Tuning a helical minibinder against a PqqD family protein

The target is a PqqD family protein from Polynucleobacter. Its binding site combines beta strands with a neighboring loop and short helix, a surface where hydrophobic side chains lie among acidic ones.

The target sequence, possibly one domain of the protein: MSNYYEINSPHVISESLGGETVIINLQTGTYHNLNGNSSRVWQALTRPVDLDTLVDAVRCAPPVQERPDLQRALAFFLESLLAQELVRIAIKPEQVESLDVIDLSSLELICESYTDMQDLLGLDPIHEVDPQAGWPNKIQTPPA

The starting binder, 79 residues long: SSAEEERRRALKRFVRRMIRKVYRAVMEGQRDRERMERRLREVRREIEEFARGDPELEEQIFRLFELLAEELAELLAQQ

Backbone model:
């Protein structure tokens, strides 16, 4: 009954920058930044993973973290990524593989999100680009 | 440290500003390829200046923008 999550490629691109992760969601026109701890969890989502596998892989620095606290933090983070379409629900893989250890300095899992690119992607209904034609060959309404 | 926080904030602001410039350049490039190429060269120079002295950061930023340009081009070709 558990969901499997994976990065929403190719609509989502990301890169490590200075120990954090920059994410661009080309489908929603949003930009995101993951702190160092979130970046380490994000790297595990390059293939389908469920919550229990993530919880099993995480090692957190003191003070002692109880399993329900780890599970709650990771679940909240995953649901946030899903709500922003940064990850998607994946098909359960035929063989579930264990993850390498994910070392976290704390359970502070932060994703900062910005929407200031949406006007550039033409997500305004008046200026939506025709998917079939491409811009230069069939643009009926130039940007305002 | 406070200085480290300021550098992180500056990096975030810079990257976001460059992302917008690349988007605009690619969208304008549908009508004017030479203008797009000129604007992308300007973005490349800004990245080199910002990351001066930090070649690992420079490479990371360039990888992001190469991915961005590739995916934008594919998205537009499908439309």

All structures and binding effects here are computed, not measured. The binder meets the site with helices 1 and 3. Each design adds mutations to the best binder so far, called the template, and the target's sequence never changes.

The first design is V15→A + Y23→F + F65→M. Binder V15 sits against target L17, V22 and Y31, Y23 against target L120 and L121, and F65 has no lasting contact. With these mutations, predicted engagement with the target is enhanced. F23 adds target M117 to its partners, A15 only grazes target L17, M65 stays off the interface, and binder R16 gains a hydrogen bond to target Y31. Losing a hydroxyl may suit the greasy patch around F23, though no mutation is tested alone. All three enter the template.

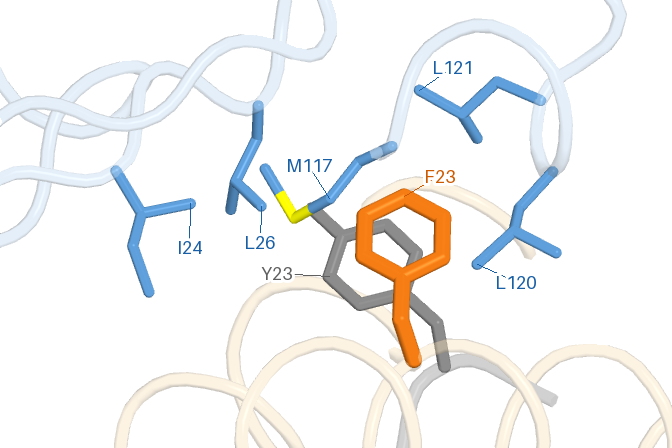
Y23→F, with the old side chain gray, the new one orange, and target I24, L26, M117, L120 and L121 blue. The close-ups each come from a single predicted structure, whose polar contacts are dashed; a bond that most other predictions lack is treated as absent in the text.

Next is R63→N + E71→Y, on helix 3. R63 forms a salt bridge with target E15, and E71 leans on target I13. Of template and variant, the better predicted binder is the template. N63 hardly reaches E15, Y71 moves to target L26, and the binder shifts, taking its L67 off I13. A short, neutral asparagine cannot keep the charge pair, which may explain part of the loss.

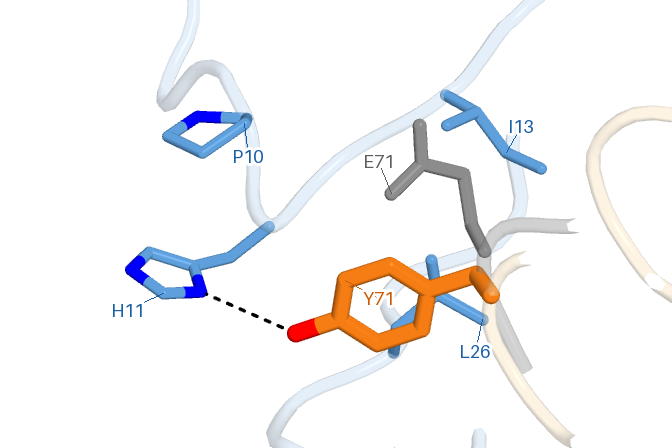
E71→Y beside target P10, H11, I13 and L26.

In L11→A + R24→E + Q78→S, the original L11 rests on target L17, R24 brushes target L120, and Q78 has no regular partner. The models suggest this leaves affinity lower. In a shifted pose, E24 settles against L120, but A11 scarcely meets L17, and binder K12 swaps its salt bridge from target E112 to E20. Lost hydrophobic cover over L17 is a plausible cause.

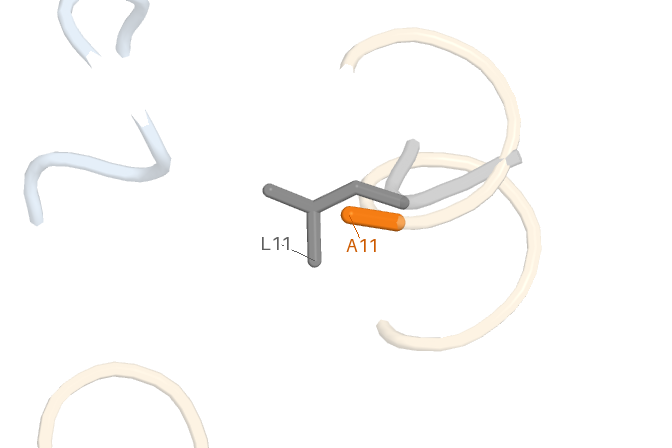
L11→A, with the old binder laid onto the new pose.

L57→E + L72→F changes two peripheral leucines: L57 skims target G18, and L72 skims target L26 and L121. For this variant, predicted binding deteriorates sharply. F72 presses on L26, but E57 finds no stable partner, the pose moves, and binder Q60 comes off target S16. Either the new charge or the bulky ring could be unsettling helix 3.

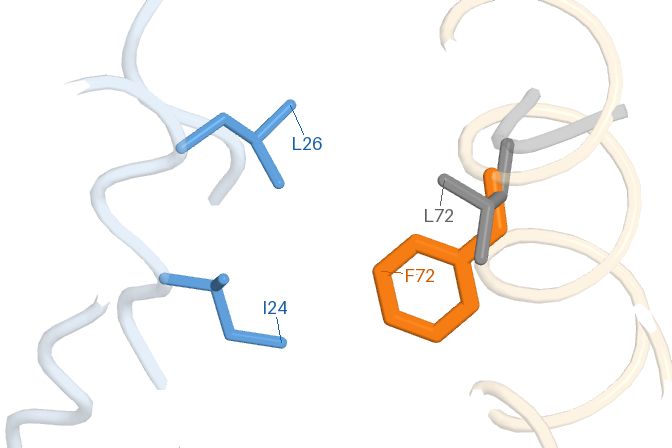
L72→F near target I24 and L26, with the old binder laid onto the new pose.

With R8→Y + R24→V, helix 1 exchanges an arginine lying against target E20 and another just within reach of target L120. The pair makes modelled binding weaker. Y8 hydrogen-bonds to E20 and V24 remains marginal, while the binder shifts and its R20 loses the salt bridge to target D119. Removing positive charge near an acidic surface may cost more than the new bond returns.

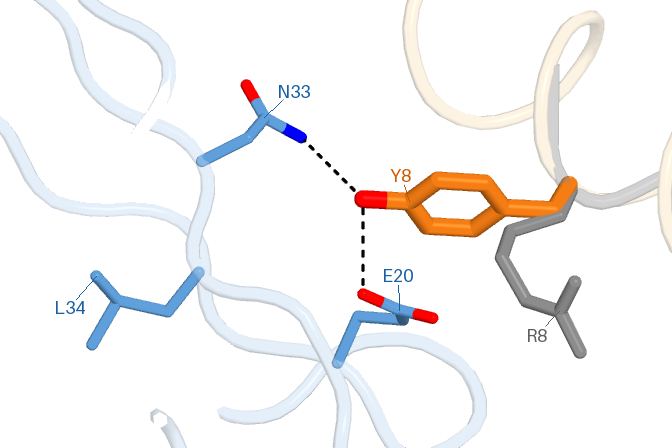
R8→Y near target E20, N33 and L34, with the old binder laid onto the new pose.

Now consider R8→H + R20→L + Q60→T. R8 touches target E20, while R20 bonds to the backbone of target D116 and pairs with D119. Q60 lies along target S16 and L17 and bonds to the G18 backbone. If the binder takes on these mutations, its engagement is expected to be severely impaired. No reliable pose emerges, so new contacts cannot be read. Leucine cannot make arginine's polar bonds, and threonine may be too short to replace glutamine.

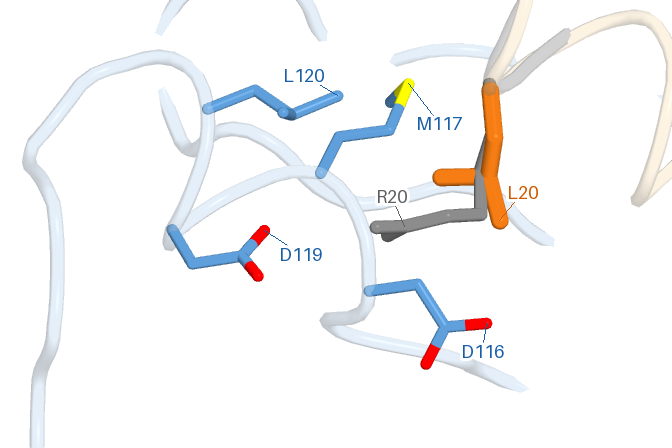
R20→L laid onto the template's pose, near target D116, M117, D119 and L120.

K12→Y + L67→Y + L72→Y introduces three tyrosines. K12 touches target N33 and pairs with E112, L67 rests on target I13, and L72 is at the fringe of target L26 and L121. Between this variant and the template, the predictions strongly prefer the template. The variant cannot be placed with confidence. Crowding by the rings and the loss of lysine's charge are both possible causes.

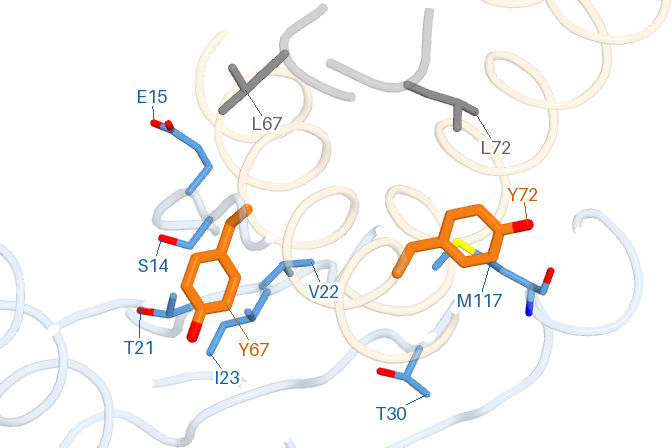
L72→Y and L67→Y laid onto the template's pose, with target residues including S14, E15, V22 and M117.

In R20→V + L67→V, valines replace the arginine that holds target D116 and D119 and the leucine on target I13. It would seem that this leaves predicted affinity much lower. V67 still reaches I13, but V20 contacts only target L120, which binder F23 now loses. The missing polar bonds of the arginine look like the main cost.

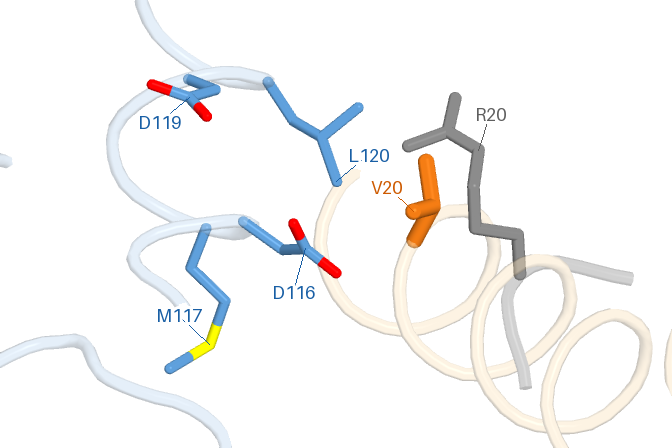
R20→V beside target D116, M117, D119 and L120.

R16→N + L72→I pairs a central position with a peripheral one. R16 lies on target Y31 and Y114, hydrogen-bonds to Y31 and pairs with D116, whereas L72 only grazes target L26 and L121. Computed binding deteriorates for this variant. N16 keeps contact with Y31 and bonds to target N33, but lets go of Y114 and D116, while I72 stays marginal. Binder R20 also loses its bonds to target D116 and D119, so the long R16 may help position its neighbor.

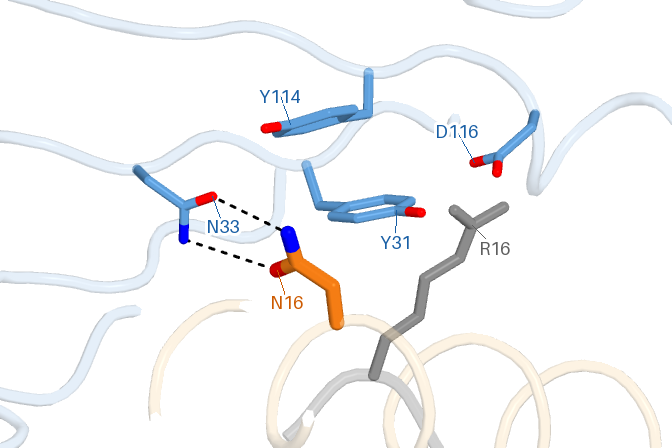
R16→N among target Y31, N33, Y114 and D116.

I19→V + L57→I exchanges similar side chains. I19 nestles among target I24, Y31 and M117, and L57 brushes target G18. These mutations make predicted binding stronger. Both positions keep their partners, but the pose shifts: binder K12 adds a salt bridge to target E20, binder L72 closes on target L26, and a backbone hydrogen bond replaces the earlier one between binder R16 and target Y31. The smaller valine may let the helices seat better, although I57 could contribute. Both mutations join the template.

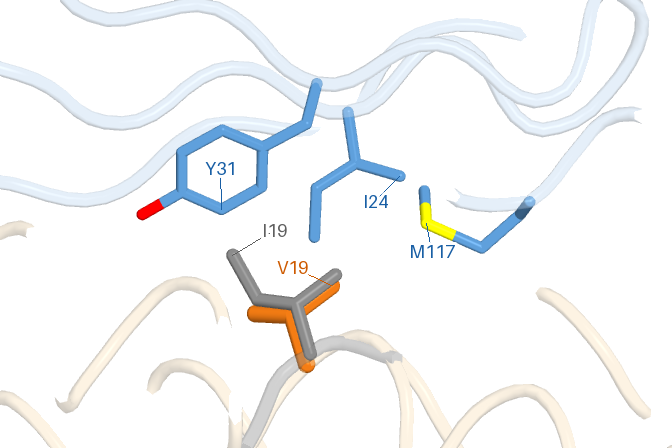
I19→V near target I24, Y31 and M117, with the old binder laid onto the new pose.

K12→R + L67→F starts from this template, where K12 pairs with target E20 and E112 and touches N33, and L67 meets target I13. With these mutations, engagement is predicted to be roughly preserved. The pose shifts, R12 keeps E20 and N33 but not E112, and F67 still covers I13. Retaining charge at one position and hydrophobicity at the other seems sufficient. The template stays as it is.

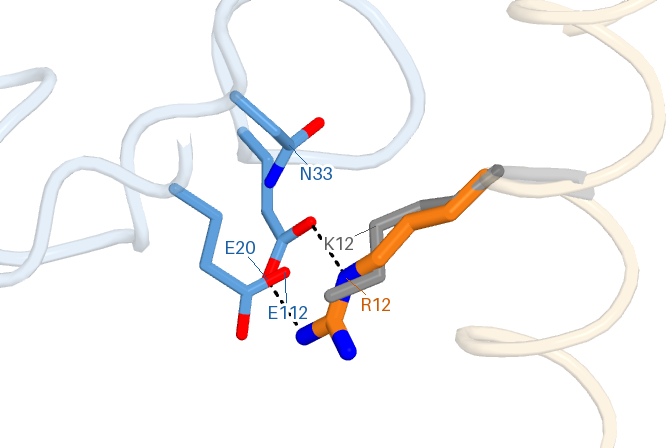
K12→R beside target E20, N33 and E112.

In R20→D + E37→W + E59→F, only R20 starts with consistent partners, target D116, D119 and L120. Of the two designs, the template is the better modelled binder. D20 merely skims target M117 and L120, W37 brushes target Q132 and G134, and F59 makes no lasting contact. As the pose shifts, binder L67 and L75 leave target I13 and L26. An aspartate is probably a poor match for the target's own aspartates.

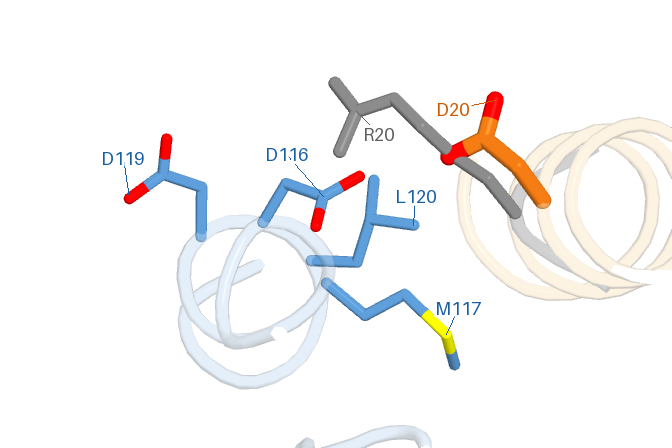
R20→D beside target D116, M117, D119 and L120.

R33→A + A69→L + A77→L alters positions in helices 2 and 3 that have no sustained contact with the target. The calculations suggest this leaves affinity far lower, and they yield no dependable pose. The contacts do not explain this. Perhaps the larger leucines disturb the packing of the binder's own helices.

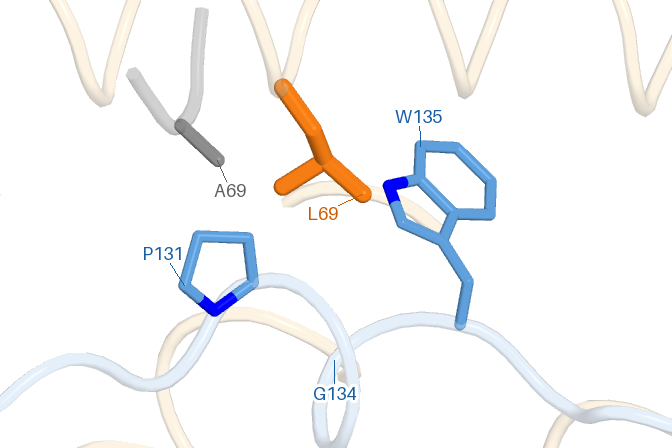
A69→L with target P131, G134 and W135.

Then comes A15→G + M27→L + Q60→E. A15 lightly touches target L17 and Y31, M27 spans target L120, L121 and L123, and Q60 holds target L17 and the G18 backbone. For this variant, binding is expected to deteriorate greatly. E60 disengages, L27 misses L123, and G15 still grazes L17. The shifted binder gains some contacts, but its R16 comes off target Y31 and Y114. Glutamate lacks glutamine's hydrogen-bond donor and glycine tends to loosen helices, so either could be responsible.

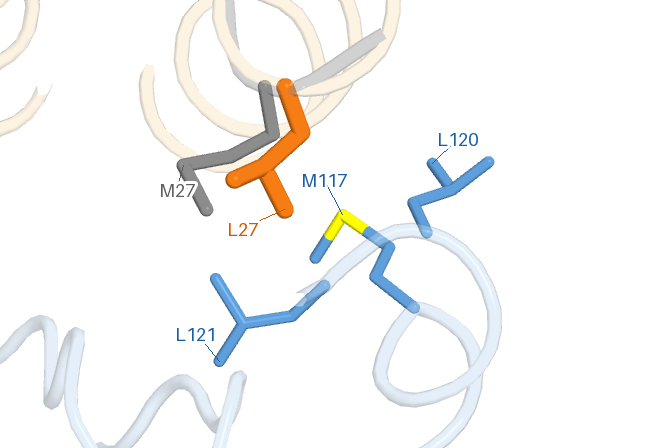
M27→L near target M117, L120 and L121, with the old binder laid onto the new pose.

R16→N + L75→S revisits the arginine on target Y31, Y114 and D116, along with a leucine on target L26. The combination makes computed binding weaker. N16 retains only Y31, S75 falls out of contact, and binder R20 moves its salt bridge from target D119 to D116 as the pose shifts. Asparagine again appears too short to span arginine's partners, and the lost leucine contact may add to the cost.

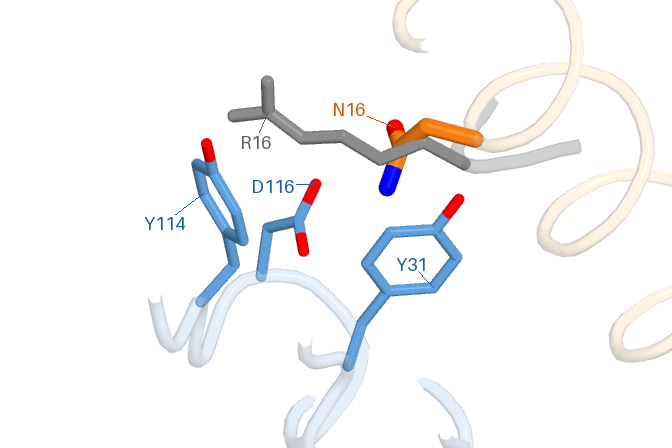
R16→N beside target Y31, Y114 and D116.

R16→E + Q60→I + E66→K changes that same arginine, the glutamine on target L17 and G18, and a glutamate with no regular partner. If the binder adopts these, predicted engagement is heavily impaired. No trustworthy pose results. Plausibly, E16 repels target D116, while isoleucine cannot supply the bond to G18.

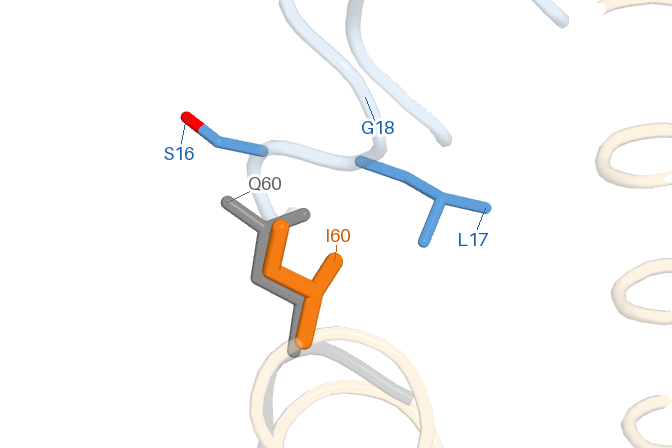
Q60→I laid onto the template's pose, near target S16, L17 and G18.

In F62→M + L68→Y, F62 has no persistent target contact, while L68 sits on target I13 and I24. Of template and variant, the better predicted binder is by far the template. The variant's placement is too uncertain to show contacts. Tyrosine may be too large or polar for the leucine's niche, or F62 may support the binder's fold.

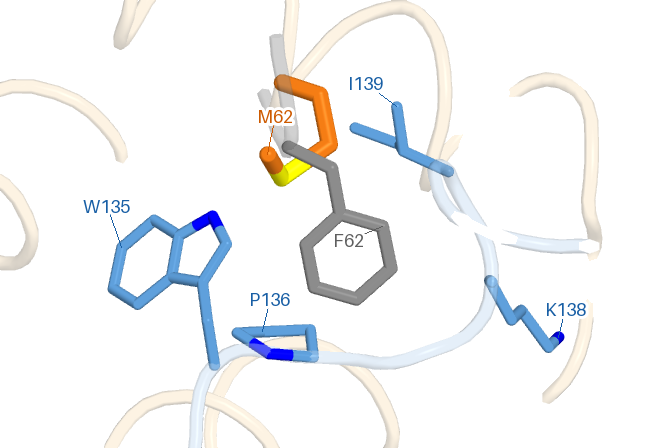
F62→M laid onto the template's pose, with target W135, P136, K138 and I139.

The best design overall carries V15→A + I19→V + Y23→F + L57→I + F65→M. It is predicted to bind far better than the starting binder, with a confidently modelled interface.

Its sequence: SSAEEERRRALKRFARRMVRKVFRAVMEGQRDRERMERRLREVRREIEEFARGDPEIEEQIFRLMELLAEELAELLAQQ

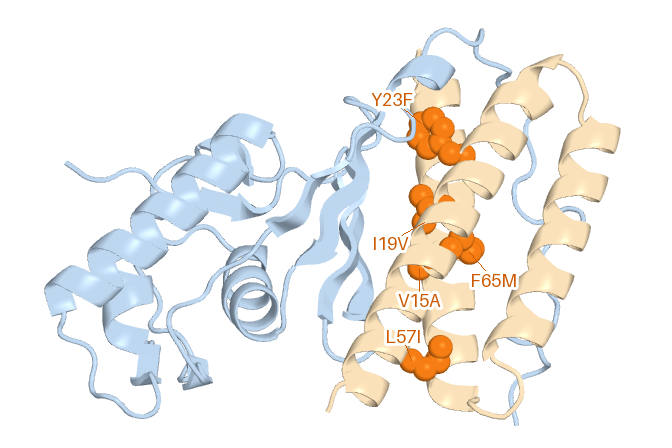
The final complex, with the target pale blue, the binder pale orange, and side chains that differ from the start as orange spheres.

Against this target, the predictions favor long, positive side chains on helix 1. Binder R16 spans target Y31, Y114 and D116, and binder R20 holds target D116 and D119. Every design replacing either fares worse, though always alongside other mutations. Binder position 12 appears to accept lysine or arginine near target E20. On the same helix, the favored hydrophobic face has L11 on target L17, a small alanine at 15, V19 on target I24, Y31 and M117, and F23 and M27 over target L120 and L121.

On helix 3, the predictions favor Q60 for the target's G18 backbone, R63 for target E15, and leucines at 64, 67, 68, 72 and 75 to cover target I13, V22, I24 and L26, with phenylalanine apparently tolerated at 67. They argue against short or acidic replacements for the interface arginines, aromatic rings at 68 and 72, and trimming the leucines at 11 and 75. Positions away from the interface deserve care too, since changing only those can leave a design without a reliable predicted pose.